Q: The target is a DUF1642 domain-containing protein: MKNITQEYVDGIKKHDGFIVVKVPVVSEGVASWFEENKDNLGLEIWMYIYNFDKHKNECDSFCMFMNDKSGKQFETLVSMQYGYYVQKEVIE

The starting binder is a nanobody: QVQLQESGGGLVQAGGSLRLSCTTSGFPISTGENSWFRQAPGEEREFVGAIGSFGGGTDYADSVKGRFTISRDNAKNTFYLQMNSLKTEDTAVYYCARRRRIGPGLYENVWGQGTQVTVSS

Modelled complex:
Amino acid sequence: MKNITQEYVDGIKKHDGFIVVKVPVVSEGVASWFEENKDNLGLEIWMYIYNFDKHKNECDSFCMFMNDKSGKQFETLVSMQYGYYVQKEVIE
Amino acid sequence: QVQLQESGGGLVQAGGSLRLSCTTSGFPISTGENSWFRQAPGEEREFVGAIGSFGGGTDYADSVKGRFTISRDNAKNTFYLQMNSLKTEDTAVYYCARRRRIGPGLYENVWGQGTQVTVSS
């Protein structure tokens, strides 16, 4: 899949009114969760946060992503609606 | 209905290898997320890795990357944890799990009974 380049739109339209959207590179666990929940993304994100304490003692890969201290997990999930790439496991 | 059973645990020397199996019933393992966790005495259960429905991709905890590999055999309803280059800190009860969505944003795991892995130095 080719990369889709995003240039942040600060109220300025790009060529012919199209907006260029950057798409994220995500892990397999994040991709799997997104595909299962994308039809109700807002509700599923909200309810995951609401129920977060029920997951943290058995935290899997998606839980770790949502607990990222960078605070960018919501921006990432919203952006995935426009497309995304899955990072392949690299053997070190 | 949904059942998981681990097998293949045992005693192994440090540097050695061991392969765990999780035999499942009541769900197709080609869908959803299937995972391995481990728990050492006095510790909380720790995520080891998972194999997902999206292209069969895998995720691993940093502590096991490059040493452990998860795979599956859909025809046998079985997924595996191949553990190589074992260290004494890998000693734990290993659990397989199936993530189950029970409501919006609410998940639980269905657990196997666990299998002991002991790595001696």

Where do they meet?

A: On a largely helical, acid-rich target surface that includes E28, W33, E44 and Y48, with loop residues E58 to D60 alongside. The nanobody, numbered sequentially, uses its CDR loops and part of its framework. Every verdict on binding is a prediction from a modeled interface; neither structures nor outcomes are measured.

Q: What does Y107W do in CDR3?

A: Predicted affinity decreases sharply. The binder's tyrosine hydrogen-bonds to target W33 and N37 and rests against W33, Y48 and H55. Tryptophan is bulkier and lacks the hydroxyl, and this variant cannot be placed reliably.

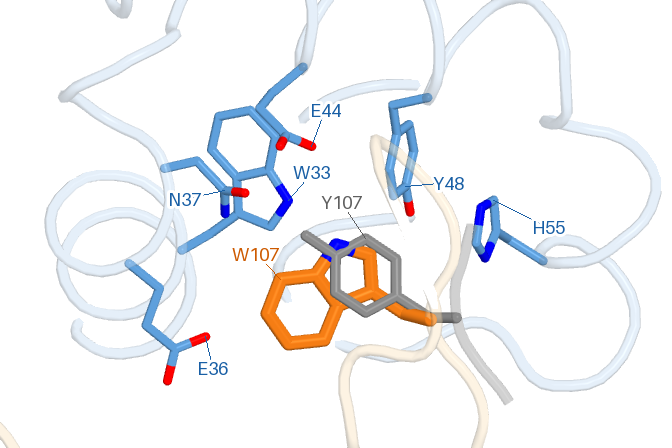
Y107W near target W33, N37 and Y48, with the old side chain gray, the new one orange and target residues blue. The close-ups each come from a single predicted structure, whose polar contacts are dashed; the text counts only contacts that most of the models share.

Q: And R99Y, in the same loop?

A: The predicted effect is strongly negative. The arginine only grazes target W33 and D60, and the variant's placement is uncertain, so contacts don't explain the loss.

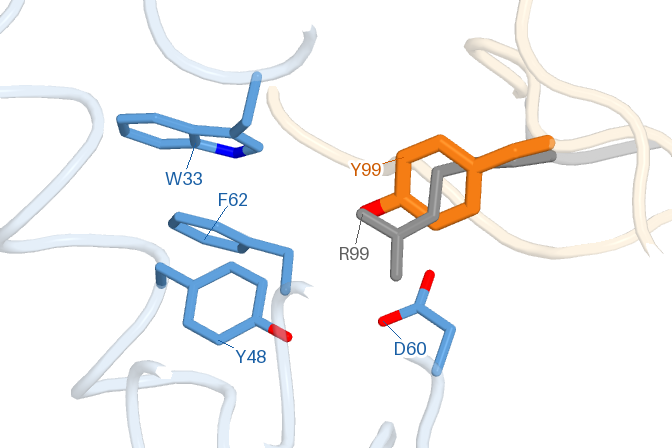
R99Y laid onto the earlier pose, near target W33 and D60.

Q: What about Y107T?

A: It is predicted to impair binding severely, with no dependable arrangement on the target. Threonine has a hydroxyl but is probably too short to reach tyrosine's partners.

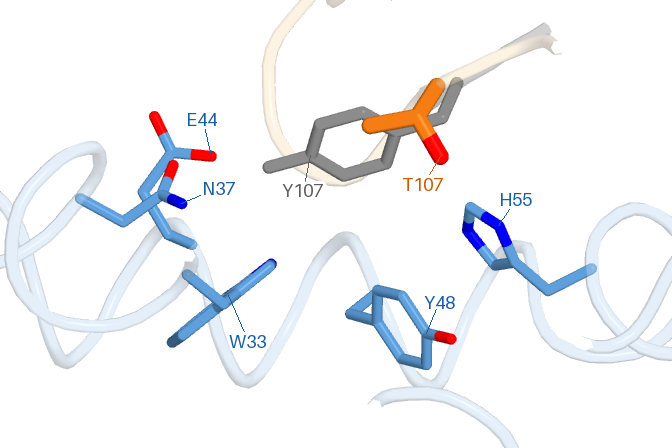
Y107T with target W33, N37 and H55.

Q: How does S53Q fare in CDR2?

A: Predicted binding is essentially unchanged. The serine brushes target S32, whereas the variant makes backbone hydrogen bonds with target E28, to no evident benefit.

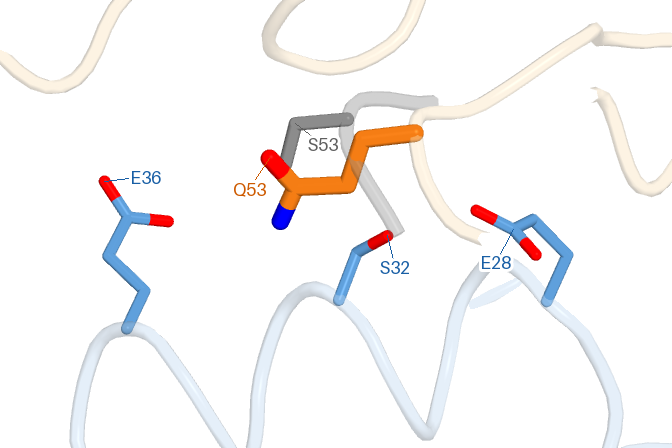
S53Q with target E28 and S32.

Q: And nearby G55R?

A: Predicted affinity increases, so this variant becomes the working design. Neither residue holds a steady target contact here, leaving the gain unexplained.

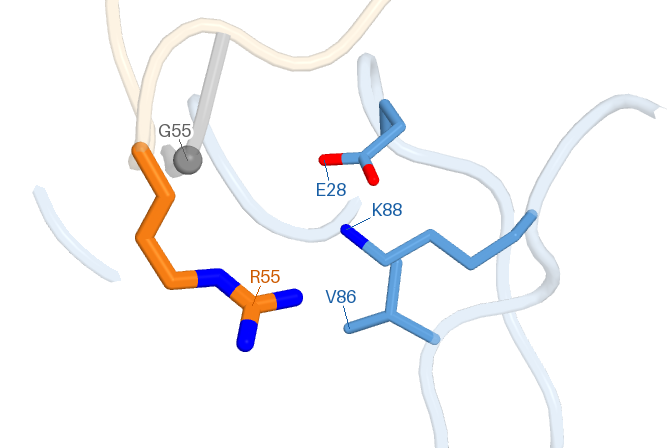
G55R with target E28, V86 and K88.

Q: What if F54Y and D59Y are added together in CDR2?

A: Predicted binding is reduced. Binder F54 lies against target A31, S32, E35 and V86, while D59 hydrogen-bonds to target S27, S61 and the G29 backbone. The variant has no trustworthy placement, and neither substitution can be blamed alone.

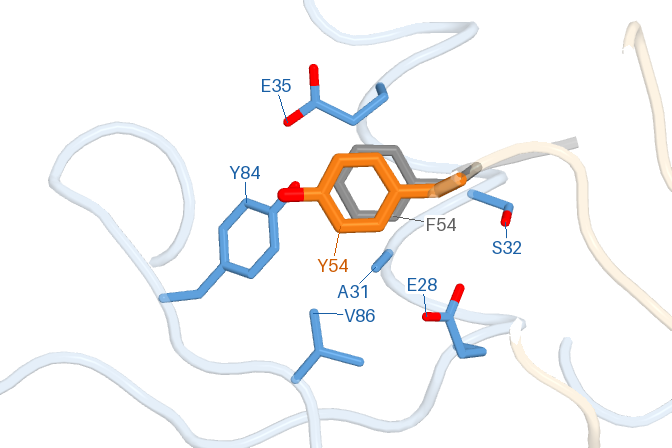
F54Y with target A31, S32, E35 and V86.

Q: What about G105Y in CDR3?

A: Predicted affinity decreases steeply. The glycine's backbone hydrogen-bonds to target E44. A ring may crowd that close approach, though the variant's structure is too uncertain to tell.

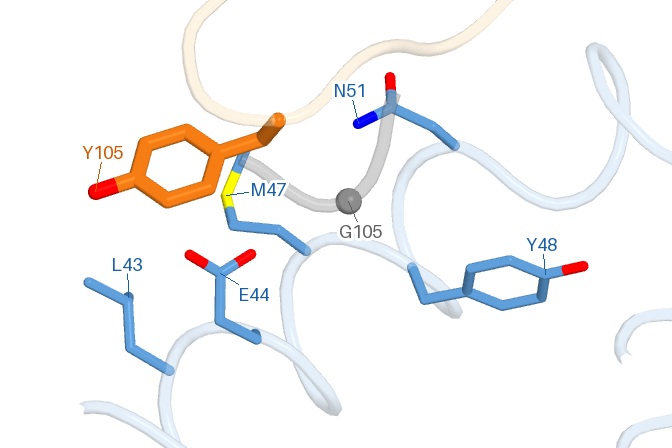
G105Y with target E44, M47 and Y48.

Q: And S53P with F54K?

A: The predicted effect is about neutral. Proline gives up serine's hydrogen bond to target S32, present in the working design, and lysine keeps none of phenylalanine's packing. The contacts don't show why this is tolerated, and neither substitution is kept.

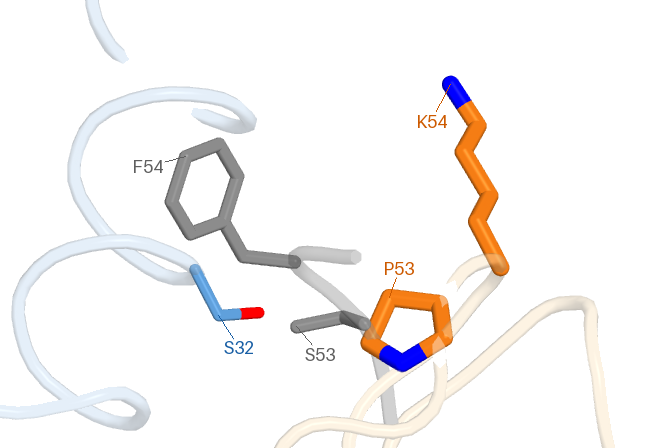
S53P and F54K near target S32, with the old binder laid onto the new pose.

Q: What does D59T do?

A: It is predicted to impair binding. Threonine touches target S61 but loses aspartate's hydrogen bonds, which probably matter more than simple contact.

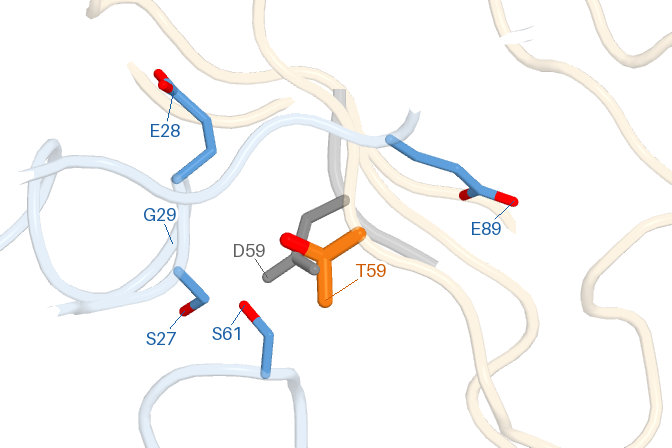
D59T with target S27, G29 and S61.

Q: And Y107M?

A: Predicted binding is greatly reduced, and no convincing complex emerges. Flexible, nonpolar methionine offers neither the flat ring nor the hydroxyl that this site seems to use.

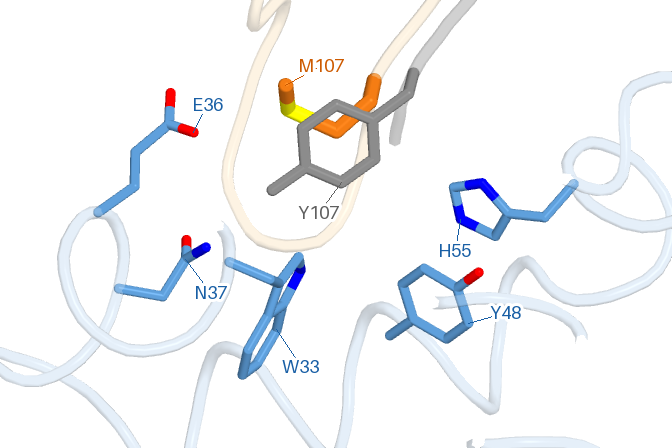
Y107M with target W33, N37 and Y48.

Q: How about S53L?

A: The predicted effect is positive, and S53L joins G55R in the working design. Leucine trades the hydrogen bond to target S32 for packing against E28, G29 and S32, while binder G105 gains a backbone hydrogen bond to target H55. Covering more of the helix may outweigh the lost bond.

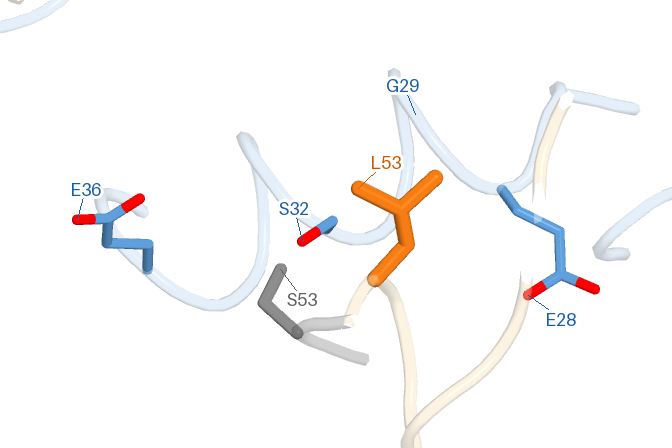
S53L with target E28, G29 and S32.

Q: What does G57R do in CDR2?

A: Predicted affinity decreases sharply. Glycine scarcely reaches target E28, while arginine lies against E28 and V86. Binder L53 loses its E28 contact, and binder E33 now sits near that acid, so crowding and repulsion may both contribute.

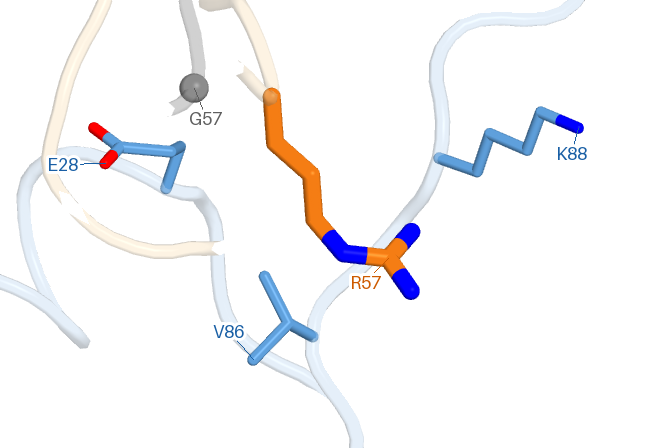
G57R with target E28 and V86.

Q: And G105L?

A: The predicted effect is strongly negative. Glycine's backbone bonds to target E44 and H55, whereas the leucine variant finds no reliable fit. As with tyrosine, bulk may distort the loop.

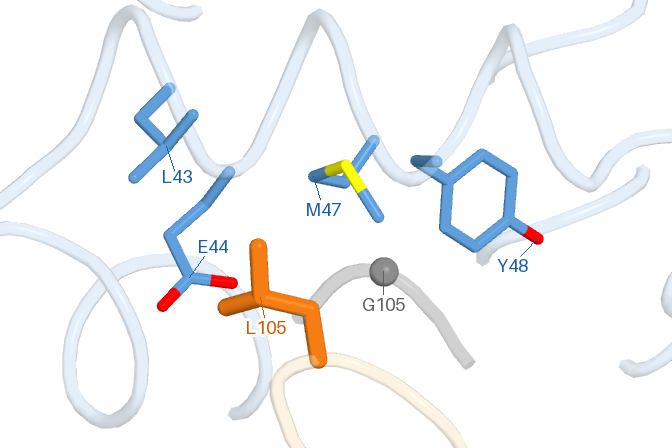
G105L with target L43, E44 and M47.

Q: What about R101Y in CDR3?

A: Predicted binding is reduced. Tyrosine touches and hydrogen-bonds to target E44, but arginine's salt bridge to it is gone, suggesting that the charge matters.

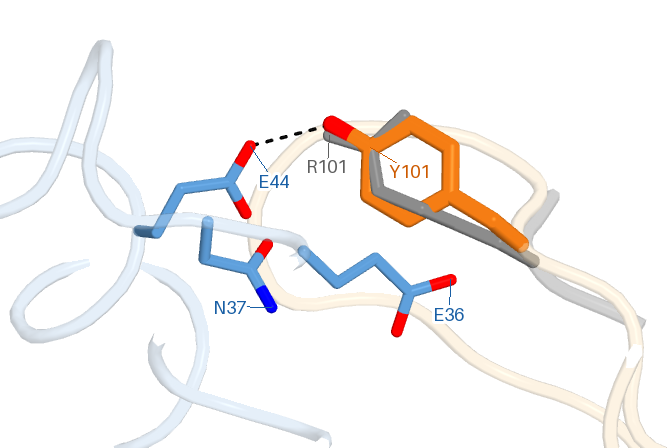
R101Y with target E36, N37 and E44.

Q: How does Y107W fare on the present working design?

A: It is again predicted to impair binding severely. Tryptophan settles against target W33, E36 and Y48 without the hydrogen bonds to W33 and N37. Aromatic packing alone appears insufficient.

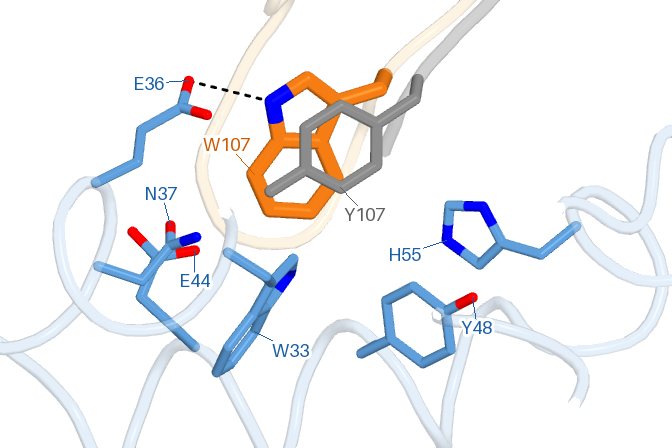
Y107W with target W33, E36, N37 and Y48.

Q: And Y107K?

A: Predicted affinity decreases greatly. Lysine forms a salt bridge with target E36, but binder R99 loses its own bridge to that residue. New polar contacts elsewhere apparently cannot replace tyrosine's packing and hydrogen bonds.

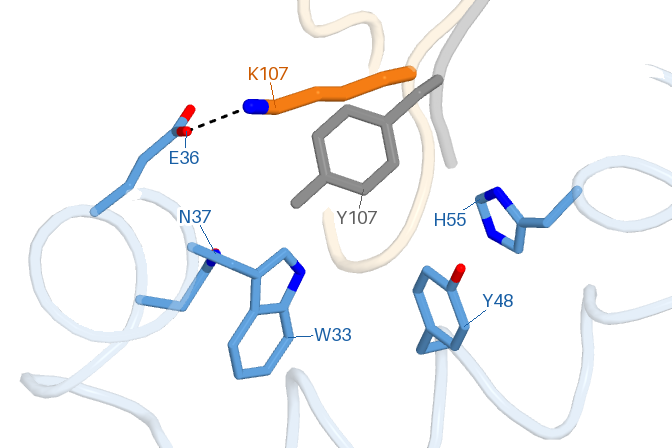
Y107K with target W33, E36 and N37.

Q: What happens with F54K and G105W together?

A: Predicted binding is much reduced. Lysine contacts target S32, E35 and E36, and tryptophan contacts L43, E44 and M47. Yet binder R101, P104 and Y107 lose interactions with target E44, M47 and W33, respectively. Disruption of CDR3 would fit the other G105 variants, though this pair doesn't isolate the cause.

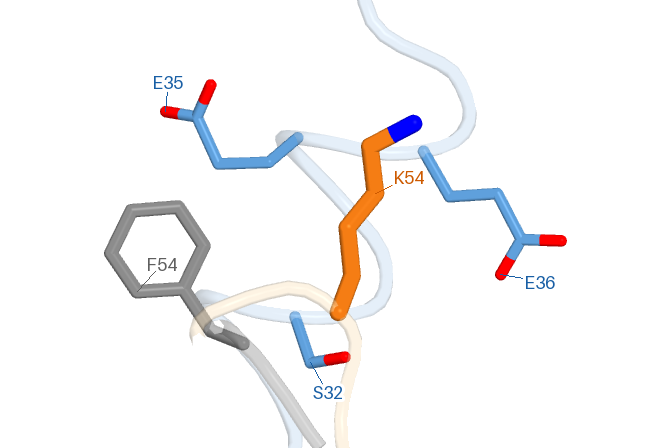
F54K near target S32, E35 and E36, with the old binder laid onto the new pose.

Q: And D59L?

A: The predicted effect is negative. Leucine rests against target S61 and E89, and binder K65 gains a salt bridge to E89. As with threonine, the hydrogen bond to S61 disappears, which may explain the cost.

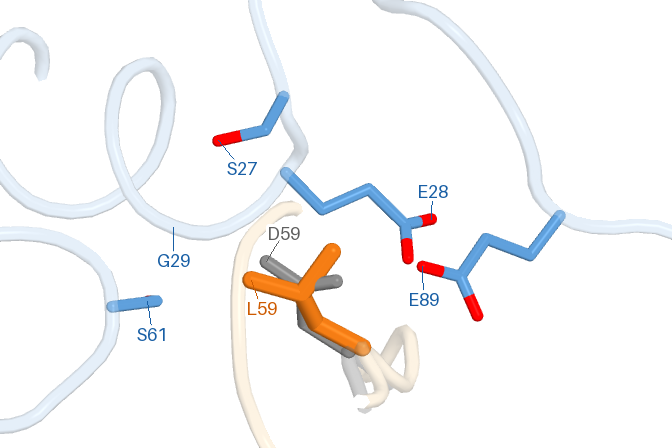
D59L with target S61 and E89.

Q: What about E33Q in CDR1 with G52Y in CDR2?

A: The pair is predicted to improve binding, and both enter the working design. Glutamine replaces a like-charge encounter with target D60 by a hydrogen bond. Where glycine has no steady contact, tyrosine covers target E28, G29 and S32, partly taking over from binder L53. Either substitution, or both, could account for the gain.

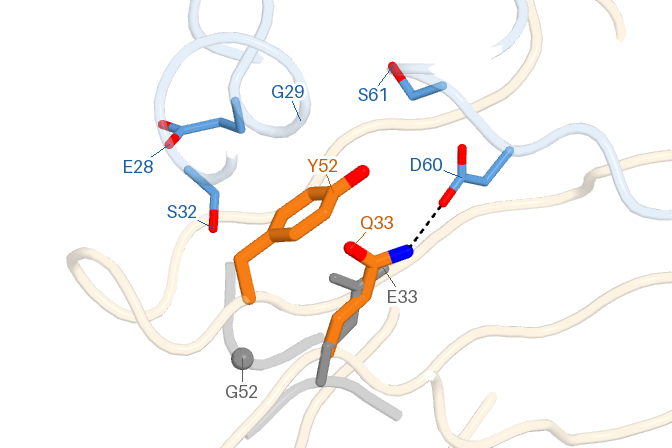
E33Q and G52Y with target E28, G29, S32 and D60.

Q: Which design ranks highest overall?

A: The one carrying E33Q, G52Y, S53L and G55R, with a confidently modeled interface and predicted binding far better than the start's: QVQLQESGGGLVQAGGSLRLSCTTSGFPISTGQNSWFRQAPGEEREFVGAIYLFRGGTDYADSVKGRFTISRDNAKNTFYLQMNSLKTEDTAVYYCARRRRIGPGLYENVWGQGTQVTVSS

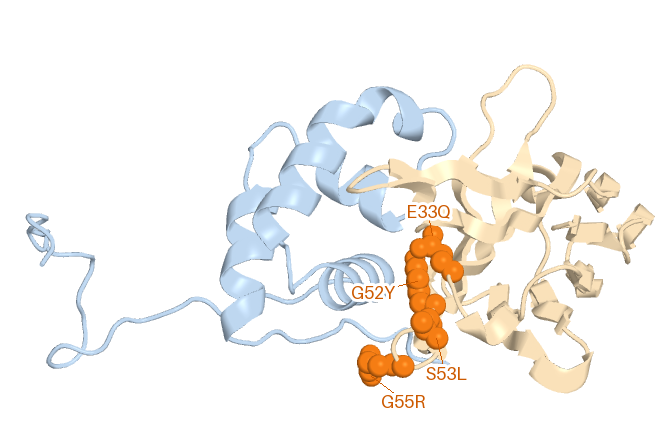
The final complex, target pale blue and binder pale orange, with the side chains from E33Q, G52Y, S53L and G55R as orange spheres.

Q: What does this target want from a binder?

A: In CDR3, the predictions favor tyrosine at 107, with both ring and hydroxyl, glycine at 105, and arginines at 99 and 101, which pair with target E36 and E44 in the final model. Binder F37, F47 and W111 add framework packing around target E58 to D60, though no variant tests them.

In CDR2, they favor aspartate at 59 for hydrogen bonding to target S61, leucine at 53, and arginine at 55, which ultimately bridges to target E28. Tyrosine at 52 against the helix and neutral glutamine at 33 beside target D60 are favored as a pair.

They argue against replacing binder Y107, adding bulk at 105 or arginine at 57, and trading the charged residues at 59, 99 and 101 for neutral ones, even when the replacement makes new contacts.